Mutating a minibinder against a thioesterase

The target was a thioesterase with this sequence: MENLYFDYVLRTRYGETDQMGVIYYGNYPQYLELGRVEWLRSLGISYKEMEKEGVMLPVVSLHIDYKKPAFYDELITIRTQLKELPSSKITFDYQIINEKGEVISTANTTLVFVDVNTWRPVRCPQRILAAIQQKMKS

The starting binder was this 92-residue minibinder: GKRRVTFSFRSLTRRQLEEFFEVVARFGFRAKSETFSREDGRLIITLIDRDGNELVFDFDFRSGTFSVEDLSNLDDAAFRALVAEARAVLQQ

Predicted starting complex, target first:
């Protein structure tokens, strides 16, 4: 899985920070969401299309380690990596990296593919699994 | 002392979490880690200050309670003051 990562770069905004310019911790789950959304998009997979096909991908667990603060108007890189081939679950590891190249946070999320009508777990859609496997071959 | 105390809460909104982090920051604490489990219905936030004192806030959404555990040797007055202000935010 080492070659199955995607880096998404964003600039932090004033509304995401306290009066001292430090990013509120409550914003980090949104940064992780951006990371995994763009990770899937890099394989040609959008959340919107998955939902049209009747599949949602809710988060079932989240862990974040906060190592160093992030600051206002700073570029951060959200490195998102697939941990293992998905089943009914898909698990991502994250590194949040500042402009100095320091890892300021690490995280992990597990999501479950669910049918939008029944809310029961389903297998990872074959199109998504195929896209992942194709990326692994390159 | 160094112990675990438990209180009720009804909900935990994004605004309450932001205010909570502002409260603990005034006492010198920052977030060390955060863990959420939907299956367990739990959110666990570990805080640390510059002296290495650690506090754990453990929110149980199924029971509607949260606990505060002092993993270190925090002064009793400081602990009680922090807990009182956190309760004011979390028990709205």
């Amino acid at each position: 899985m080492e070659n199955l990562y995607f880096d998404y770069v964003l600039r932090t905004r004033y509304g995401e920070t306290d009066q001292m310019g430090v990013i509120y911790y409550g914003n980090y789950p949104q940064y992780l969401e951006l990371g995994r959304v763009e990770w899937l998009r890099s394989l040609g997979i959008s959340y919107k299309e998955m939902e049209k096909e009747g599949v949602m991908l809710p988060v079932v667990s989240l862990h974040i380690d906060y190592k160093k603060p992030a600051f206002y108007d700073e570029l951060i890189t959200i490195r998102t990596q697939l941990k293992e081939l998905p089943s009914s679950k898909i698990t991502f590891d994250y590194q949040i990296i500042n402009e100095k190249g320091e890892v300021i946070s690490t995280a992990n999320t597990t999501l479950v593919f669910v049918d939008v009508n029944t809310w029961r777990p389903v297998r990872c859609p074959q199109r998504i699994l195929a896209a992942i496997q194709q990326k692994m071959k390159s | 002392g160094k112990r675990r105390v438990t209180f009720s809460f009804r909900s935990l909104t994004r605004r309450q979490l932001e205010e909570f982090f502002e409260v603990v920051a005034r006492f010198g604490f920052r977030a060390k880690s955060e863990t959420f489990s939907r299956e367990d219905g739990r959110l666990i936030i570990t805080l640390i200050d510059r002296d290495g004192n650690e506090l754990v806030f453990d929110f149980d959404f199924r029971s509607g309670t949260f606990s505060v555990e002092d993993l270190s040797n925090l002064d009793d007055a400081a602990f009680r003051a922090l807990v009182a202000e956190a309760r004011a935010v979390l028990q709205q």

The site comprised a target strand running from V60 to Y66, the helix residue Y25, and loop residues including Y24 and V59. The binder's second strand and the following loop paired with that strand, binder K32, E34, F36 and R38 making backbone hydrogen bonds to target Y66, I64, L62 and V60, respectively. Binder F21 and A31 rested against target Y25. All structures and outcomes here were computed, and none was tested in the laboratory. Each mutant was made from and compared with the baseline, the best design up to that point.

The mutation R38K left predicted stability about unchanged. In the binder's loop, lysine kept the backbone pairing and packing with target V60 but lost arginine's hydrogen bond to the backbone of target V59. That bond apparently contributed little, and the baseline kept arginine.

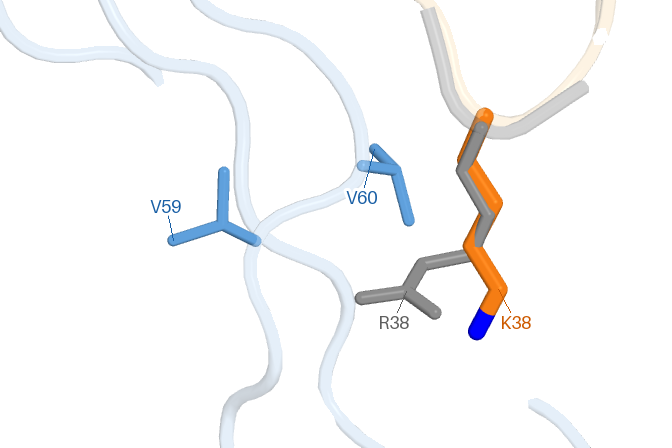
R38K is shown beside target V59 and V60, with the old side chain gray, the new one orange and target residues blue. Each close-up shows one of several predicted models, with close polar atoms joined by dashes; a bond that most other predictions lack is treated as absent in the text.

F21V, in the binder's first helix, was also predicted to be neutral. Phenylalanine had leaned on target Y25, whereas the smaller valine lay against target Y24. One hydrophobic contact may have compensated for the other, and the mutation was not kept.

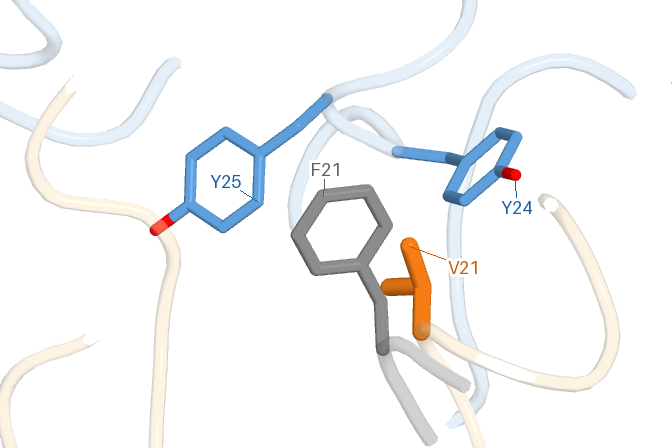
F21V is shown with target Y24 and Y25.

R30M was predicted to stabilize the complex and became the baseline. On the binder's second strand, arginine had only grazed target Y25 and Y66, and methionine grazed Y25 alone, so the contacts did not explain the gain. An uncharged side chain may simply have been easier to accommodate near these rings.

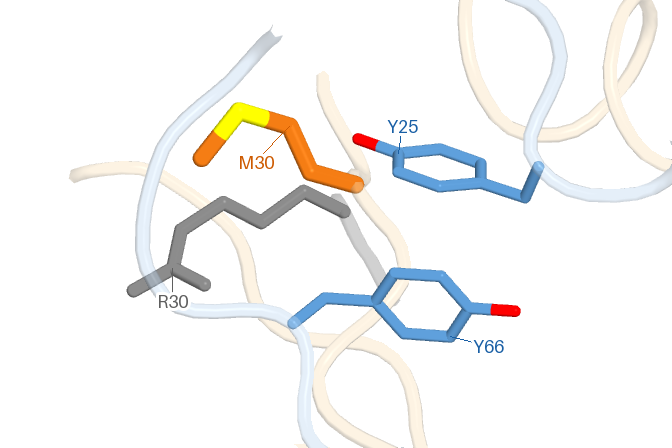
R30M is shown with target Y25 and Y66.

One residue along, A31P brought neither a predicted gain nor a loss. Proline nestled against target Y25 and Y66 as alanine had. Although proline often disrupts strands, its compact ring appeared to be tolerated here. Alanine stayed.

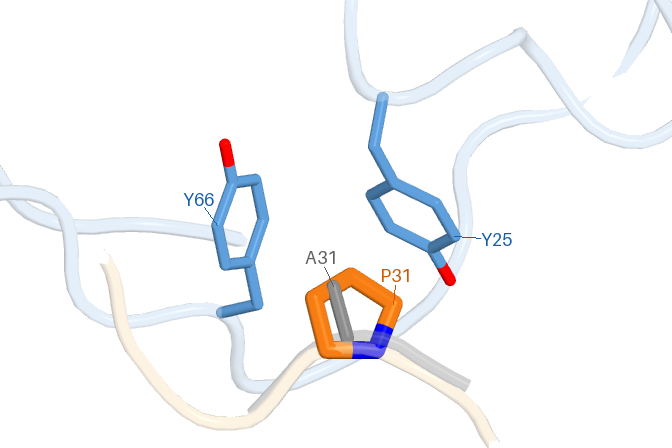
A31P appears beside target Y25 and Y66.

With F36Y, predicted stability held steady. Tyrosine preserved the strand's backbone hydrogen bond to target L62 but lacked the contact that phenylalanine made with target V60 in the baseline. The added hydroxyl found no evident partner, and phenylalanine was retained.

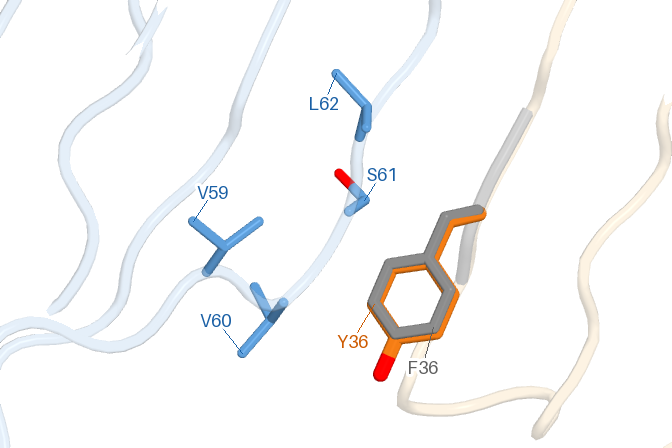
F36Y is drawn with target V59, V60, S61 and L62.

R14T, in the first helix, made no appreciable difference to the prediction and was set aside. Arginine had hydrogen-bonded to target N27 and Q30, while the shorter threonine merely brushed target Y24. Polar contacts at a surface compete with water, which may be why these were dispensable.

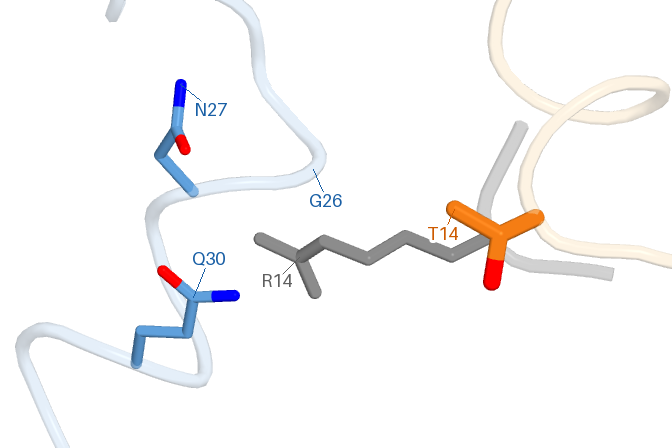
R14T is shown with target G26, N27 and Q30.

A31Q was predicted to destabilize the complex and was discarded. Glutamine still lay against target Y25 and Y66, so the partners had not changed. A longer side chain ending in a polar amide probably suited the space by those rings less well than alanine's methyl group.

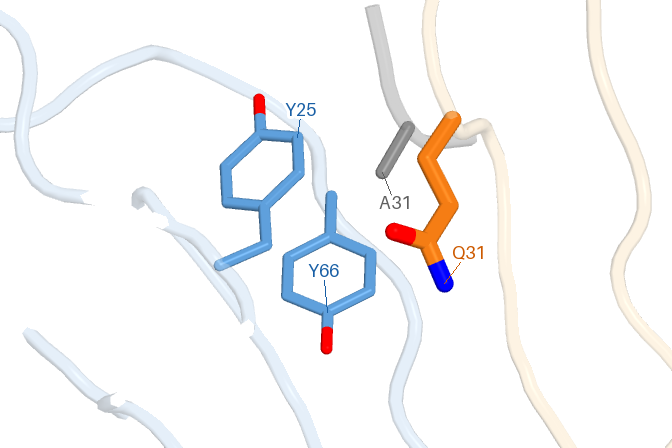
A31Q is drawn beside target Y25 and Y66.

E34F produced a large predicted loss and was dropped. In the middle of the binder's paired strand, glutamate had made a backbone hydrogen bond with target I64 and a further hydrogen bond to target Y66. The mutant could not be placed reliably on the target, leaving its contacts unknown. The rigid, bulky ring may have left the strands too little room to pair.

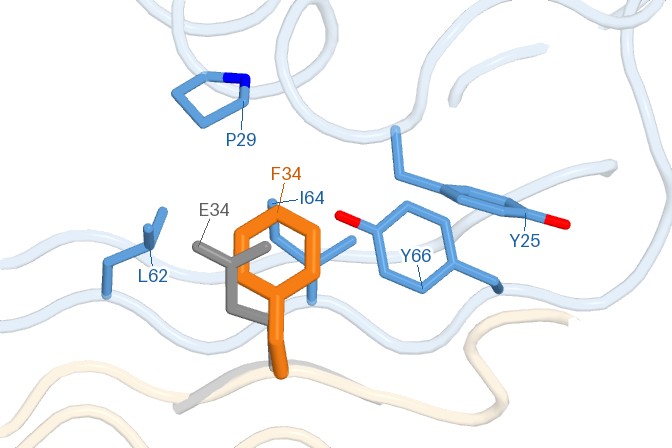
E34F is overlaid on the baseline's pose, with target Y25, P29, L62, I64 and Y66.

At the neighboring strand position, S33L gave a predicted loss. Serine had only skimmed target H63 through Y66, whereas leucine pressed on H63. Binder T35 also lost its hydrogen bond to that histidine and merely rested against it, suggesting that the extra bulk disturbed a useful polar contact. Serine remained.

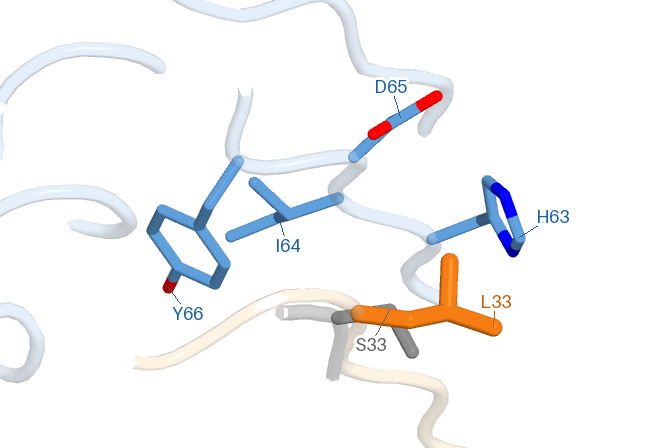
S33L is shown with target H63, I64, D65 and Y66.

A31K was predicted to destabilize the complex and was not adopted. Lysine stayed against target Y25 and Y66, and binder S33 and E34 gained packing with target D65 and Y66, respectively, but binder F21 lost its contact with target Y25. Taken with glutamine and proline, this suggested that position 31 needed a compact, nonpolar residue.

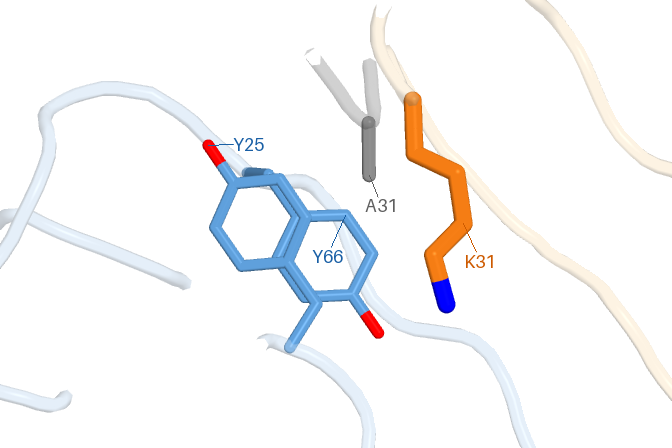
A31K appears with target Y25 and Y66.

For A25R, in the binder's first helix, the prediction was essentially unchanged. Alanine had been in faint contact with target M20, while arginine formed a salt bridge with target D18 and lay against target V22. The cost of ordering and desolvating a long, charged side chain may have offset these contacts. The baseline kept alanine.

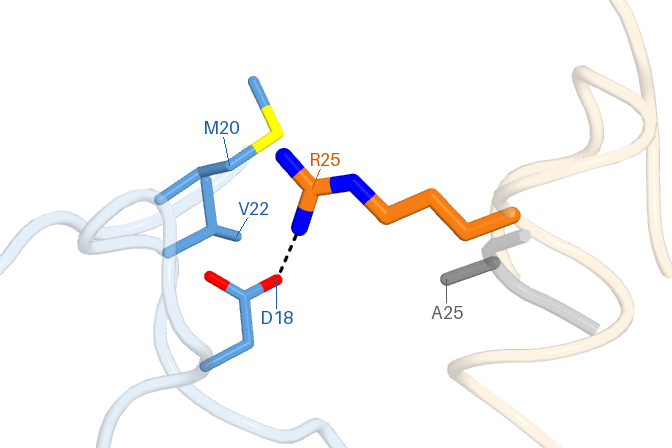
A25R is shown with target D18, M20 and V22.

S33F was predicted to destabilize the complex severely and was rejected. Where serine had sat lightly beside the target strand, phenylalanine bore on target H63 and D65. A large hydrophobic ring was probably a poor match for these polar residues and may have crowded the paired strands more than leucine did.

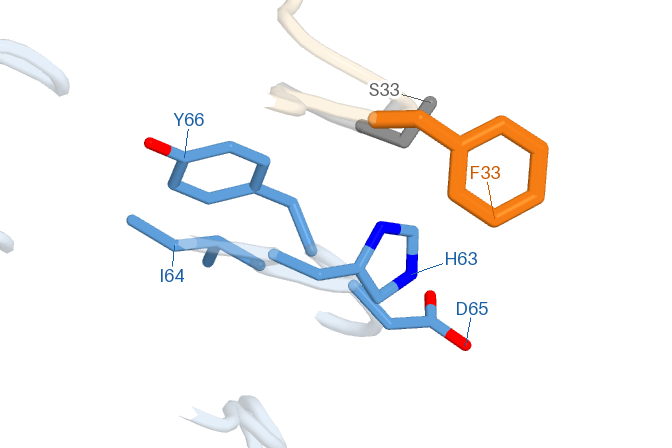
S33F is drawn with target H63, I64, D65 and Y66.

S33T came out about level with the baseline in predicted stability and was not carried forward. Threonine made closer contact with target H63 than serine had, as leucine and phenylalanine did, so touching the histidine did not seem harmful in itself. Across this series, the predicted penalty grew with side-chain size.

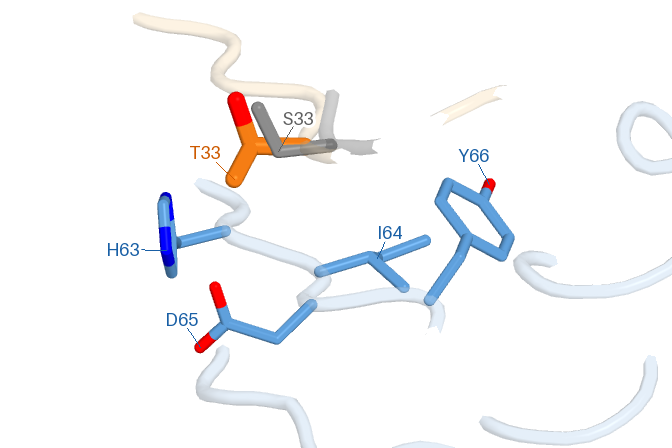
S33T appears beside target H63, I64, D65 and Y66.

K32D led to a large predicted loss, and lysine stayed. Lysine had paired through its backbone with target Y66, but no dependable bound arrangement emerged for the mutant. Aspartate has the same backbone groups, so the cause was presumably indirect: it is a poor strand former, and its negative charge may have been unwelcome near target D65.

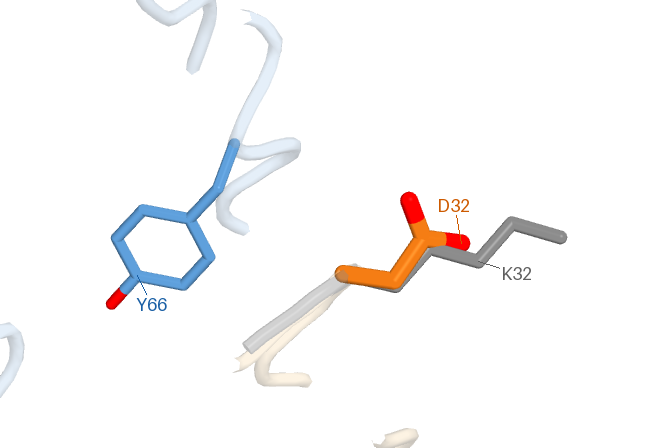
K32D is overlaid on the baseline's pose, with target Y66.

E34L gave a predicted gain and joined R30M in the baseline. Leucine kept the backbone bond to target I64 and exchanged glutamate's hydrogen bond to target Y66 for packing against target L62 and Y66. This patch seemed to reward a hydrophobic partner, although the phenylalanine mutant suggested that size and shape mattered too.

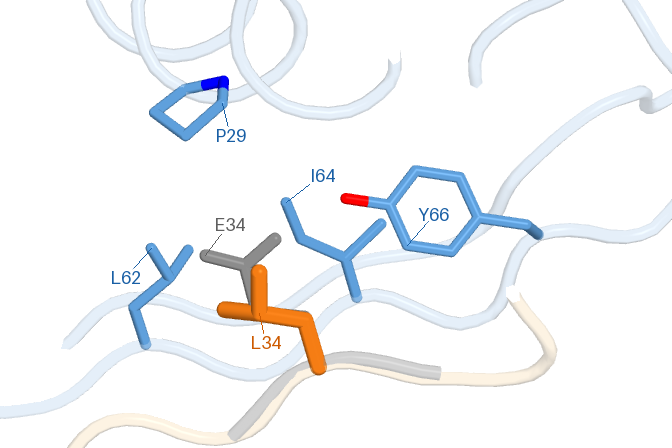
E34L is shown with target P29, L62, I64 and Y66.

A25G had little predicted effect and was not kept. Neither the baseline's alanine nor the mutant's glycine held a lasting contact with the target. Together with the arginine mutant, this suggested that the interface depended little on this helix position.

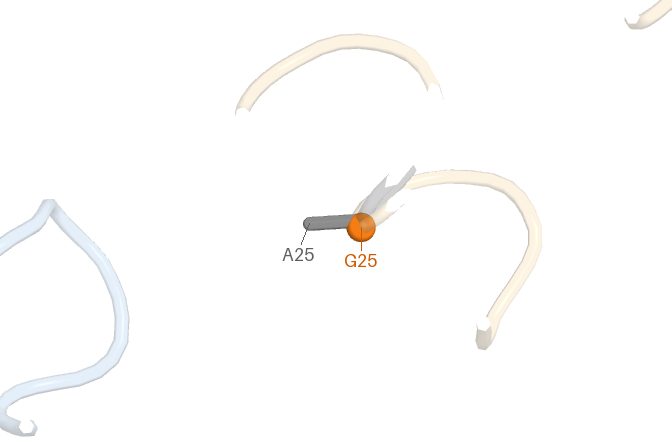
A25G is shown with no target residue near enough to be drawn.

E18R, in the first helix, was predicted to stabilize the complex and entered the baseline. Both glutamate and arginine lay against target Y24 and hydrogen-bonded to it through the binder's backbone, so the contacts did not account for the gain. Reversing the charge near target D18 may have improved the electrostatics, though no salt bridge was seen.

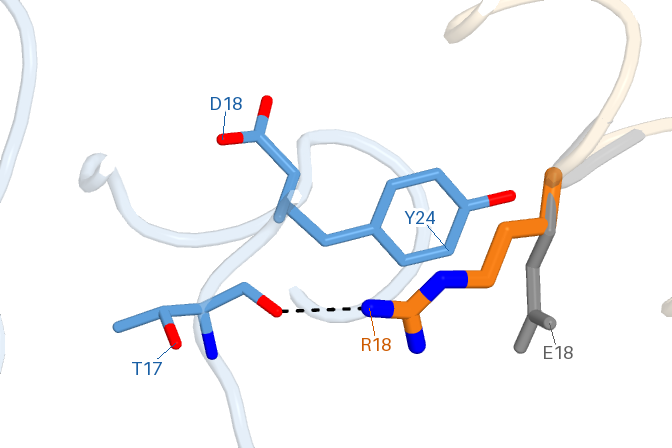
E18R is drawn with target T17, D18 and Y24.

The best design overall combined E18R, R30M and E34L, for a large predicted gain over the start. Its sequence was: GKRRVTFSFRSLTRRQLREFFEVVARFGFMAKSLTFSREDGRLIITLIDRDGNELVFDFDFRSGTFSVEDLSNLDDAAFRALVAEARAVLQQ

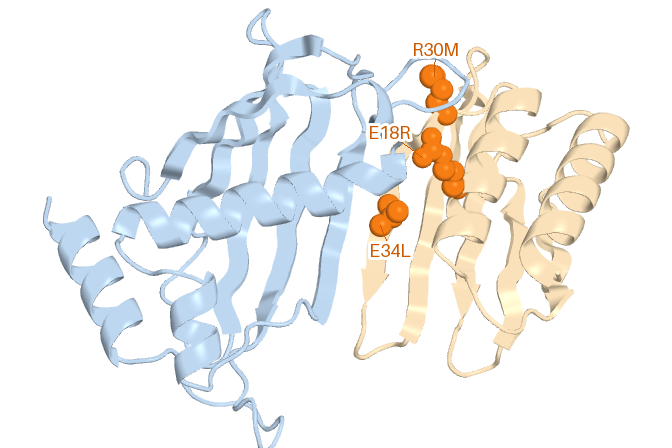
The whole final complex is shown with the target pale blue, the binder pale orange and the side chains changed by E18R, R30M and E34L as orange spheres.

Against this target, the predictions favored a binder strand paired along target V60 to Y66 through the backbones of binder positions 32, 34, 36 and 38, with binder T35 hydrogen-bonded to target H63. On that strand, they favored leucine at 34 against target L62 and Y66, a compact nonpolar residue at 31 against target Y25 and Y66, a small residue such as serine or threonine at 33, and methionine over arginine at 30. In the binder's helix, they preferred arginine to glutamate at 18 and accepted either phenylalanine or valine at 21, both positions lying by target Y24.

The binder substitutions to avoid were long polar side chains at 31, aspartate at 32, bulk at 33 and phenylalanine at 34. Adding or removing polar contacts at binder positions 14, 25 and 38 changed little, and every predicted loss arose between positions 31 and 34, where side-chain choice appeared to matter most.